# Fitting a nanobody to an acidic, partly oily site on a SUKH protein

This site posed a problem of mixed chemistry. On a mostly helical surface of a SUKH superfamily protein from Actinomycetes, acidic side chains lay right beside hydrophobic ones. Covering oily groups is generally favorable, but stripping water from a neighboring carboxylate is costly unless the binder supplies polar partners in return.

Target sequence: MASLDELIDAGGLVPPGEPFDWEQAEDVLQLRIPQDYRALVDAGGAGLWFDYIRVYAPGEQYSDRNLLDSNGVFEDLQIFWDNELSTPPDDLPAGARLIAWASTGTGPVLYWLVEPGSSTDPYPIYVQNADGDAWERFGMTTTDFLRGVQQNTVRSAFFAEEFLDRAQTFRAYSA

Starting nanobody (VHH): EVQLVESGGGVVQPGGSLRLSCVASRITRRLLLMAWYRQTPGNQRDWLATIALFYMKNYADSVKGRFTVSRDNAKNTVYLQMNSLRPEDTALYYCRDKINDYWGQGTLVTVSS

In silico complex, binder last:
Amino acid sequence: MASLDELIDAGGLVPPGEPFDWEQAEDVLQLRIPQDYRALVDAGGAGLWFDYIRVYAPGEQYSDRNLLDSNGVFEDLQIFWDNELSTPPDDLPAGARLIAWASTGTGPVLYWLVEPGSSTDPYPIYVQNADGDAWERFGMTTTDFLRGVQQNTVRSAFFAEEFLDRAQTFRAYSA
Amino acid sequence: EVQLVESGGGVVQPGGSLRLSCVASRITRRLLLMAWYRQTPGNQRDWLATIALFYMKNYADSVKGRFTVSRDNAKNTVYLQMNSLRPEDTALYYCRDKINDYWGQGTLVTVSS
Repeated sequence: MASLDELIDAGGLVPPGEPFDWEQAEDVLQLRIPQDYRALVDAGGAGLWFDYIRVYAPGEQYSDRNLLDSNGVFEDLQIFWDNELSTPPDDLPAGARLIAWASTGTGPVLYWLVEPGSSTDPYPIYVQNADGDAWERFGMTTTDFLRGVQQNTVRSAFFAEEFLDRAQTFRAYSA
Repeated sequence: EVQLVESGGGVVQPGGSLRLSCVASRITRRLLLMAWYRQTPGNQRDWLATIALFYMKNYADSVKGRFTVSRDNAKNTVYLQMNSLRPEDTALYYCRDKINDYWGQGTLVTVSS
């Protein structure tokens, strides 16, 4: 609520011309998409936060930032793990999925951890480093994470050292 | 047994681009991990890029930023887009099914001024 309103204001968010079909997106992904994330994307569309964090949205027009591809991304993570090309999180619950919702300009990718049968909000946020061999966990909502990054109170050790200085708060992909 | 056939090789000037294709046939199971290699005369095959079933990829340092691997699963085809080609990229290019250890016959790329 507060984080969402602050991000909308700070980013100067303007709703995209076409609404998103979240019911279809949930059917494709087989999960409940976090309400705060949906509200954020409804308010400003998919876009680049802080000239660094590429937040995904559902739709083929978003190419490599299409939320609907994230089940395939998770299957690929498992293929890489099974072939020792990258490392899984240490404490991944049995049957859990990692669903990519954002990527960064230097390689790290941001995921929701979704457990089987879970409908709990929020899903913990996991961040994988660029090399694929380390993970971080953040127990907060999507909008609290982005707000915390904006305020420099939430910081991934994997993110670029200095990206907020002179950065534009938000740029929509389709604006 | 899977059969892999590379194509798209040819002669190109330095700075040019080529797109290689690797078409898989006789498929009995999904091709989970596909890779591109190249070989110059008198040398072993060098790994260039790997792609998982959908999106995840990695690259050798020598081609990172210039080459892009992709795939179209509806066509059972893996691609290698090669940009900013250099004379040292001249080689025979192979695709490989890394899980089952099948190789194609190769396609020749020549970069010459």

Numbering runs sequentially along each chain and follows no antibody scheme. The structures, and whether each swap helped or hurt binding, were computed predictions that no experiment checked.

In the starting model, the binder's CDR1 reached target Glu75, Ile79, Phe80, Asn83 and Leu85, while CDR2 lay along the stretch from target Asp69 to Phe80. A script chose the swaps, and each variant was built on and compared with the incumbent, the best design up to that point.

## 1. Alanine in place of Leu32

With alanine in place of Leu32 in CDR1, the variant ranked about level with the starting design, which remained the incumbent. Leucine had rested against target Ile79, and alanine still reached it. The rest of the leucine side chain apparently added little.

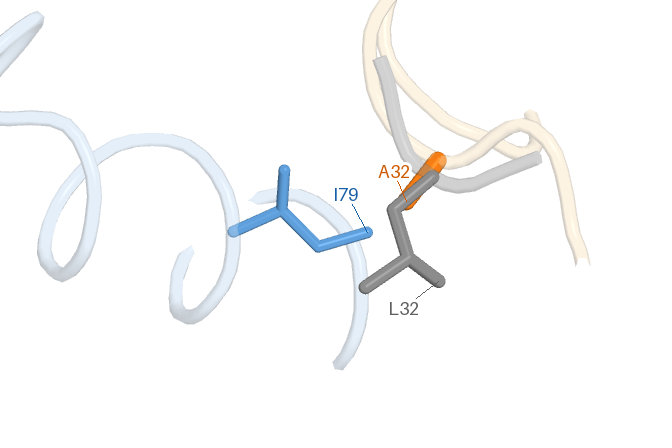
Alanine in place of binder Leu32 beside target Ile79, with the old side chain in gray, the new one in orange and the target in blue. Throughout, dashed lines are the polar contacts of just the one model drawn; the discussion ignores those that don't recur across predictions.

## 2. Serine in place of Phe54

Serine in place of Phe54 in CDR2 ranked far lower and was dropped. Phenylalanine had covered target Gly72, Glu75 and Asp76. Serine sat against target Val73 and Asp76, keeping the backbone hydrogen bond to Asp76 and adding one from its side chain.

However, the pose shifted. Binder Arg30 lost its salt bridge to target Glu75, and binder Tyr55 lost its hydrogen bond and packing with target Asp69. The ring may have helped seat the loop in a way that a small hydroxyl could not.

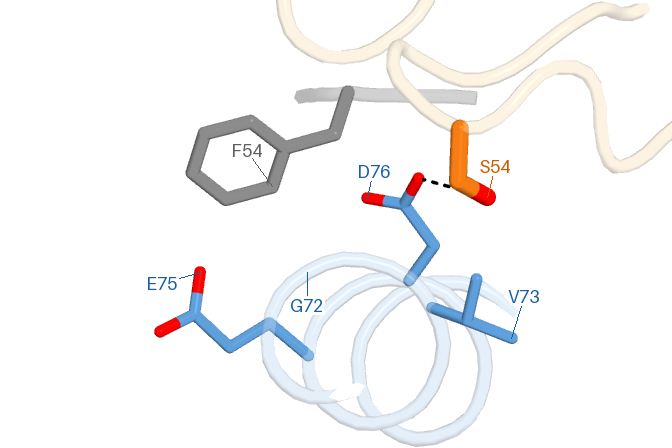
Serine in place of binder Phe54, with target Gly72, Val73, Glu75 and Asp76.

## 3. Methionine in place of Ala52

Putting methionine in place of Ala52 in CDR2 sent the variant far below the incumbent. Alanine's methyl group had nestled against target Asp76 and Phe80, whereas the variant could not be placed reliably on the target. Crowding was a plausible cause, and alanine stayed.

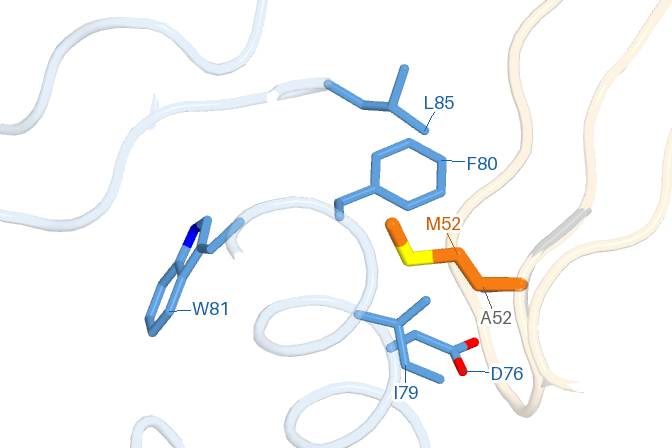
Methionine in place of binder Ala52, overlaid on the earlier pose with target Asp76, Ile79, Phe80, Trp81 and Leu85.

## 4. Threonine in place of Lys57

The variant with threonine in place of Lys57 in CDR2 ranked higher and became the incumbent. Both residues only grazed target Phe80, so their own contacts did not explain the gain.

The changes lay among their neighbors. Binder Asn58 gained a hydrogen bond to the backbone of target Leu85. Binder Phe54 picked up packing with target Asp69 and lost it with Glu75 and Asp76, while binder Tyr55 met target Ser63 and gave up its hydrogen bond to Asp69. Threonine branches close to the backbone and may have altered how the loop settled.

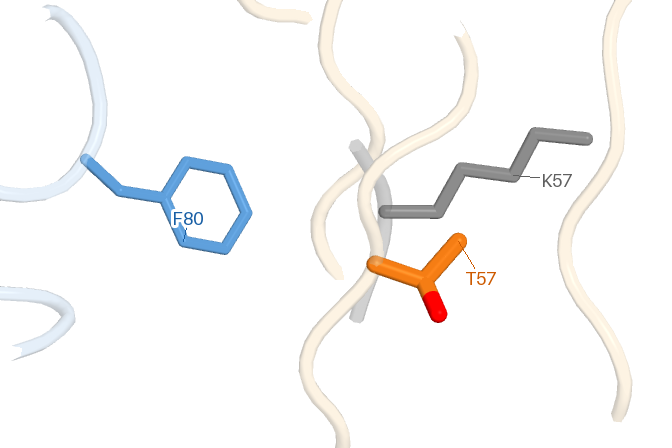
Threonine in place of binder Lys57, near target Phe80.

## 5. Lysine in place of Ala52

Lysine in place of Ala52 ranked far lower than the Thr57 incumbent and was discarded. Alanine's fit against target Asp76 and Phe80 gave way to a model with no dependable pose. A positive charge might seem attractive beside an aspartate, but this spot probably could not house a long, charged side chain.

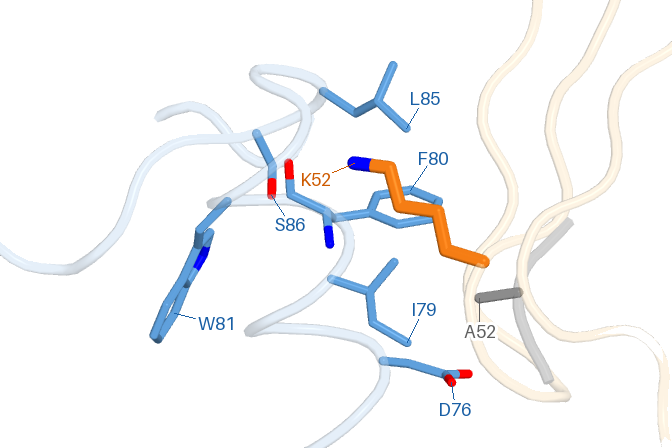
Lysine in place of binder Ala52, superimposed on the earlier pose with target Asp76, Ile79, Phe80, Trp81, Leu85 and Ser86.

## 6. Lysine in place of Arg30

The ranking hardly moved with lysine in place of Arg30 in CDR1, so arginine was retained. It had formed a salt bridge with target Glu75, while lysine found no lasting partner. The bridge seemed to be worth little overall, as is common when water competes for both charges.

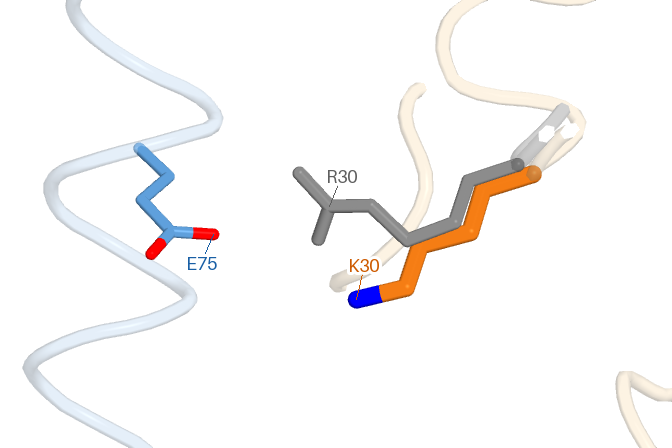
Lysine in place of binder Arg30, with target Glu75.

## 7. Tyrosine in place of Met56

Tyrosine in place of Met56 in CDR2 ranked much lower, and the incumbent stood. Methionine had lain against target Asp76, Leu77 and Phe80, with its backbone hydrogen-bonded to Asp76. The variant's placement was too uncertain to assign contacts. A flexible, unbranched chain presumably followed this surface better than a broad, rigid ring.

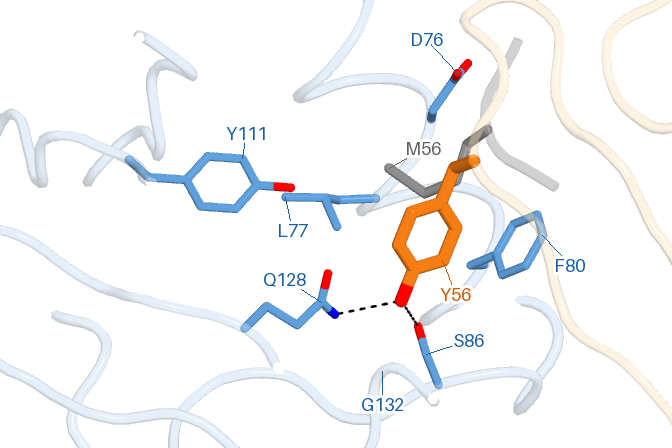
Tyrosine in place of binder Met56, among target residues including Asp76, Leu77 and Phe80.

## 8. Leucine in place of Ala52

With leucine in place of Ala52, the design ranked far lower and was set aside. No trustworthy arrangement replaced alanine's contacts with target Asp76 and Phe80. Leucine is normally a good partner for phenylalanine, which suggested that being hydrophobic could not make up for being too bulky here.

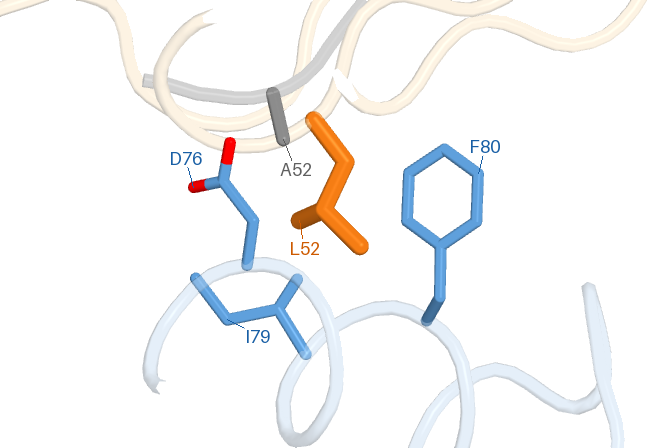
Leucine in place of binder Ala52, laid onto the earlier pose with target Asp76, Ile79 and Phe80.

## 9. Serine in place of Ala52

Serine in place of Ala52 also ranked far below the incumbent, and alanine was kept. Where alanine had fitted against target Asp76 and Phe80, serine yielded no convincing complex. It is only a hydroxyl larger, so bulk alone was an unlikely explanation. Taken with methionine, lysine and leucine, it implied that the position needed a side chain both tiny and nonpolar.

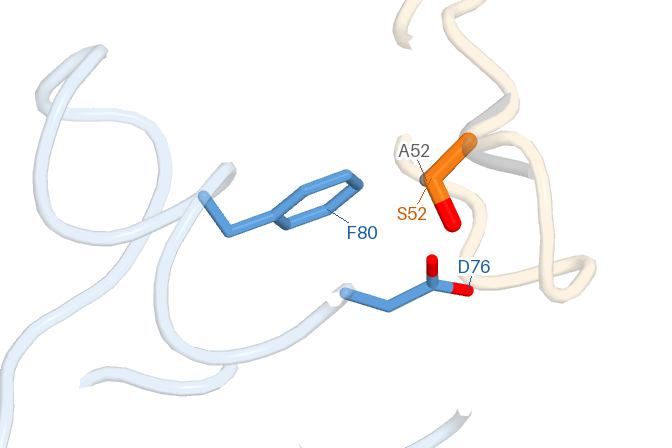
Serine in place of binder Ala52, overlaid on the earlier pose with target Asp76 and Phe80.

## 10. Glutamate in place of Phe54

Glutamate in place of Phe54 brought a steep fall in rank and was not carried forward. In the incumbent, phenylalanine touched target Asp69, Gly72 and Val73 and made a backbone hydrogen bond to Asp76. The variant had no reliable pose. The swap removed a ring and brought a negative charge toward an acidic patch, and either could have hurt.

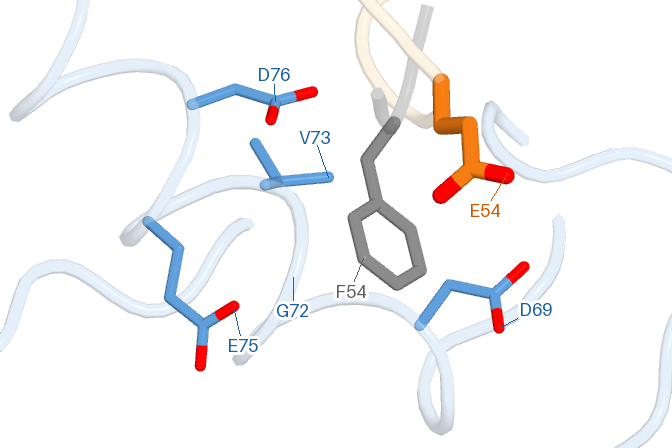
Glutamate in place of binder Phe54, with target Asp69, Gly72, Val73, Glu75 and Asp76.

## 11. Isoleucine in place of Arg30

Isoleucine in place of Arg30 ranked about the same, leaving the incumbent unchanged. The salt bridge to target Glu75 disappeared, and isoleucine made no persistent contact. Unlike lysine, it also removed the positive charge, so neither bridge nor charge appeared important to predicted binding.

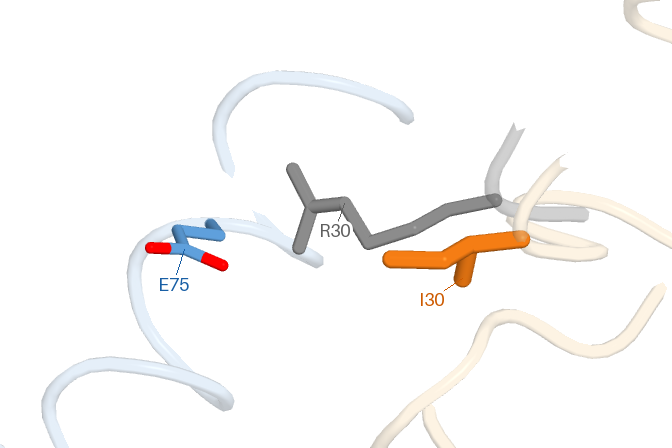
Isoleucine in place of binder Arg30, with target Glu75.

## 12. Glycine in place of Leu33

The variant carrying glycine in place of Leu33 in CDR1 ranked far lower and was rejected. Leucine had spanned target Ile79, Phe80, Asn83 and Leu85, a largely oily patch where helix gave way to loop. With glycine, the binder's position became uncertain. Lost hydrophobic contact was a likely cause, though a looser backbone might have contributed.

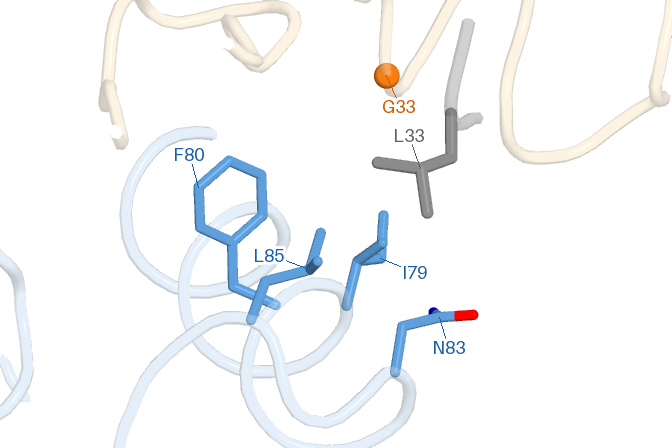
Glycine in place of binder Leu33, with target Ile79, Phe80, Asn83 and Leu85.

## 13. Lysine in place of Asn58

Lysine in place of Asn58 in CDR2 ranked higher and joined Thr57 in a new incumbent. Asparagine had leaned on target Phe80 and hydrogen-bonded to the backbone of target Leu85. Lysine preserved both interactions and also packed against Leu85, although binder Tyr55 lost touch with target Ser63.

Lysine is a hydrocarbon chain with a polar tip. That combination probably suited a spot where oily side chains lay beside an available backbone group. No salt bridge appeared, so the gain could not be assigned to a charge pair.

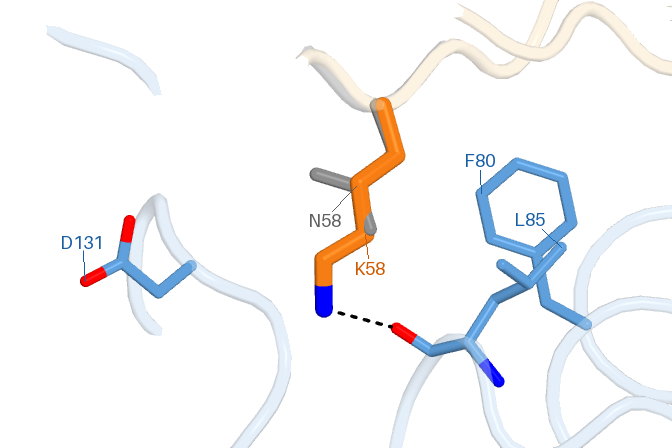
Lysine in place of binder Asn58, with target Phe80, Leu85 and Asp131.

## 14. Alanine in place of Leu33

Alanine in place of Leu33 left the variant far below the new incumbent, so leucine stayed. Its broad contact with target Ile79, Phe80, Asn83 and Leu85 shrank to a faint brush with Leu85. Because alanine lacks glycine's unusual flexibility, missing hydrophobic bulk was the simplest explanation for both results.

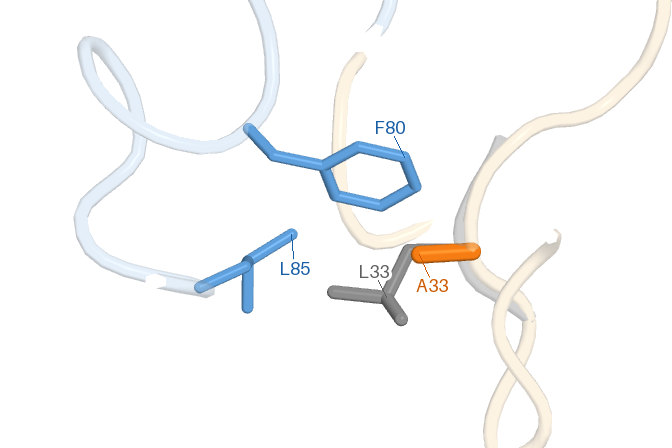
Alanine in place of binder Leu33, with the old binder laid onto the new pose beside target Phe80 and Leu85.

## 15. Glutamate in place of Lys98

Glutamate in place of Lys98 in CDR3 made no real difference to the ranking and was not adopted. Lysine had only skimmed target Leu85, and glutamate had no consistent contact. Tolerance of a full charge reversal fitted a position on the fringe of the interface.

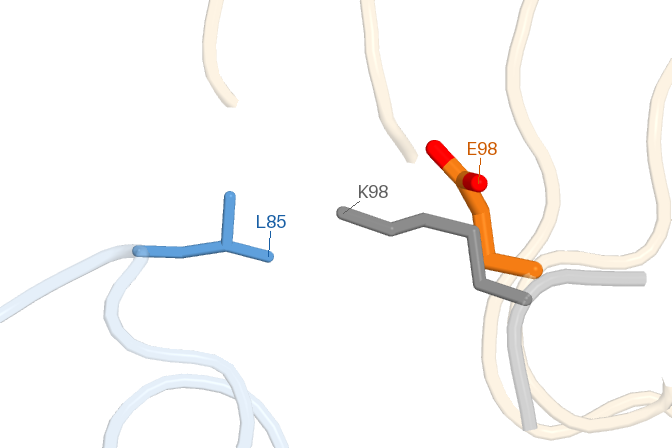
Glutamate in place of binder Lys98, near target Leu85.

## 16. Histidine in place of Phe54

With histidine in place of Phe54, the variant ranked higher and took over as incumbent. Phenylalanine had by then been lying against target Gly72, Val73 and Asp76. Histidine covered target Gly72, Glu75 and Asp76, held on to the backbone hydrogen bond to Asp76, and added a hydrogen bond to Glu75.

Histidine plausibly did well by offering a flat ring and a hydrogen-bond donor together. Serine had offered a donor without a ring, and glutamate had offered neither.

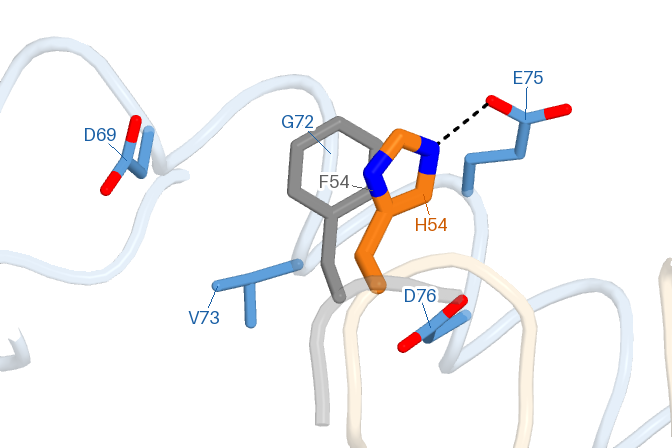
Histidine in place of binder Phe54, with target Asp69, Gly72, Val73, Glu75 and Asp76.

## What this target wanted from a binder

The best design carried histidine in place of Phe54, threonine in place of Lys57 and lysine in place of Asn58. It ranked far higher than the start, and its interface was predicted with confidence.

Final sequence: EVQLVESGGGVVQPGGSLRLSCVASRITRRLLLMAWYRQTPGNQRDWLATIALHYMTKYADSVKGRFTVSRDNAKNTVYLQMNSLRPEDTALYYCRDKINDYWGQGTLVTVSS

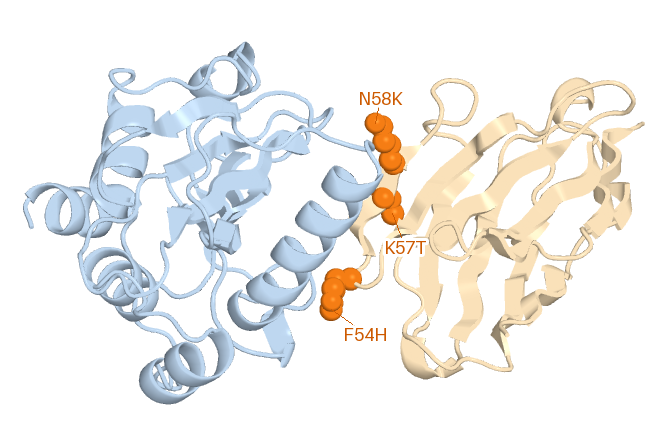
The whole final complex, with the target in pale blue, the binder in pale orange and the side chains that differ from the start as orange spheres.

The predictions favored a binder whose CDR2 backbone, from Leu53 through Met56, hydrogen-bonded to target Asp76 while its side chains gathered around target Phe80. On the binder, that meant tiny, nonpolar alanine at 52, a substantial hydrophobic residue like leucine at 33 and flexible methionine at 56. They also favored a ring able to bond to target Glu75 at binder position 54, and a long chain with a polar tip at 58 to engage target Leu85. Threonine was preferred to lysine at 57, probably for indirect reasons.

Binder positions 30, 32 and 98 tolerated the swaps tried without gaining from them. The changes to avoid, according to the predictions, were added size or polarity at 52, a trimmed side chain at 33, a bulky ring like tyrosine at 56, and a small or acidic replacement for the ring at 54.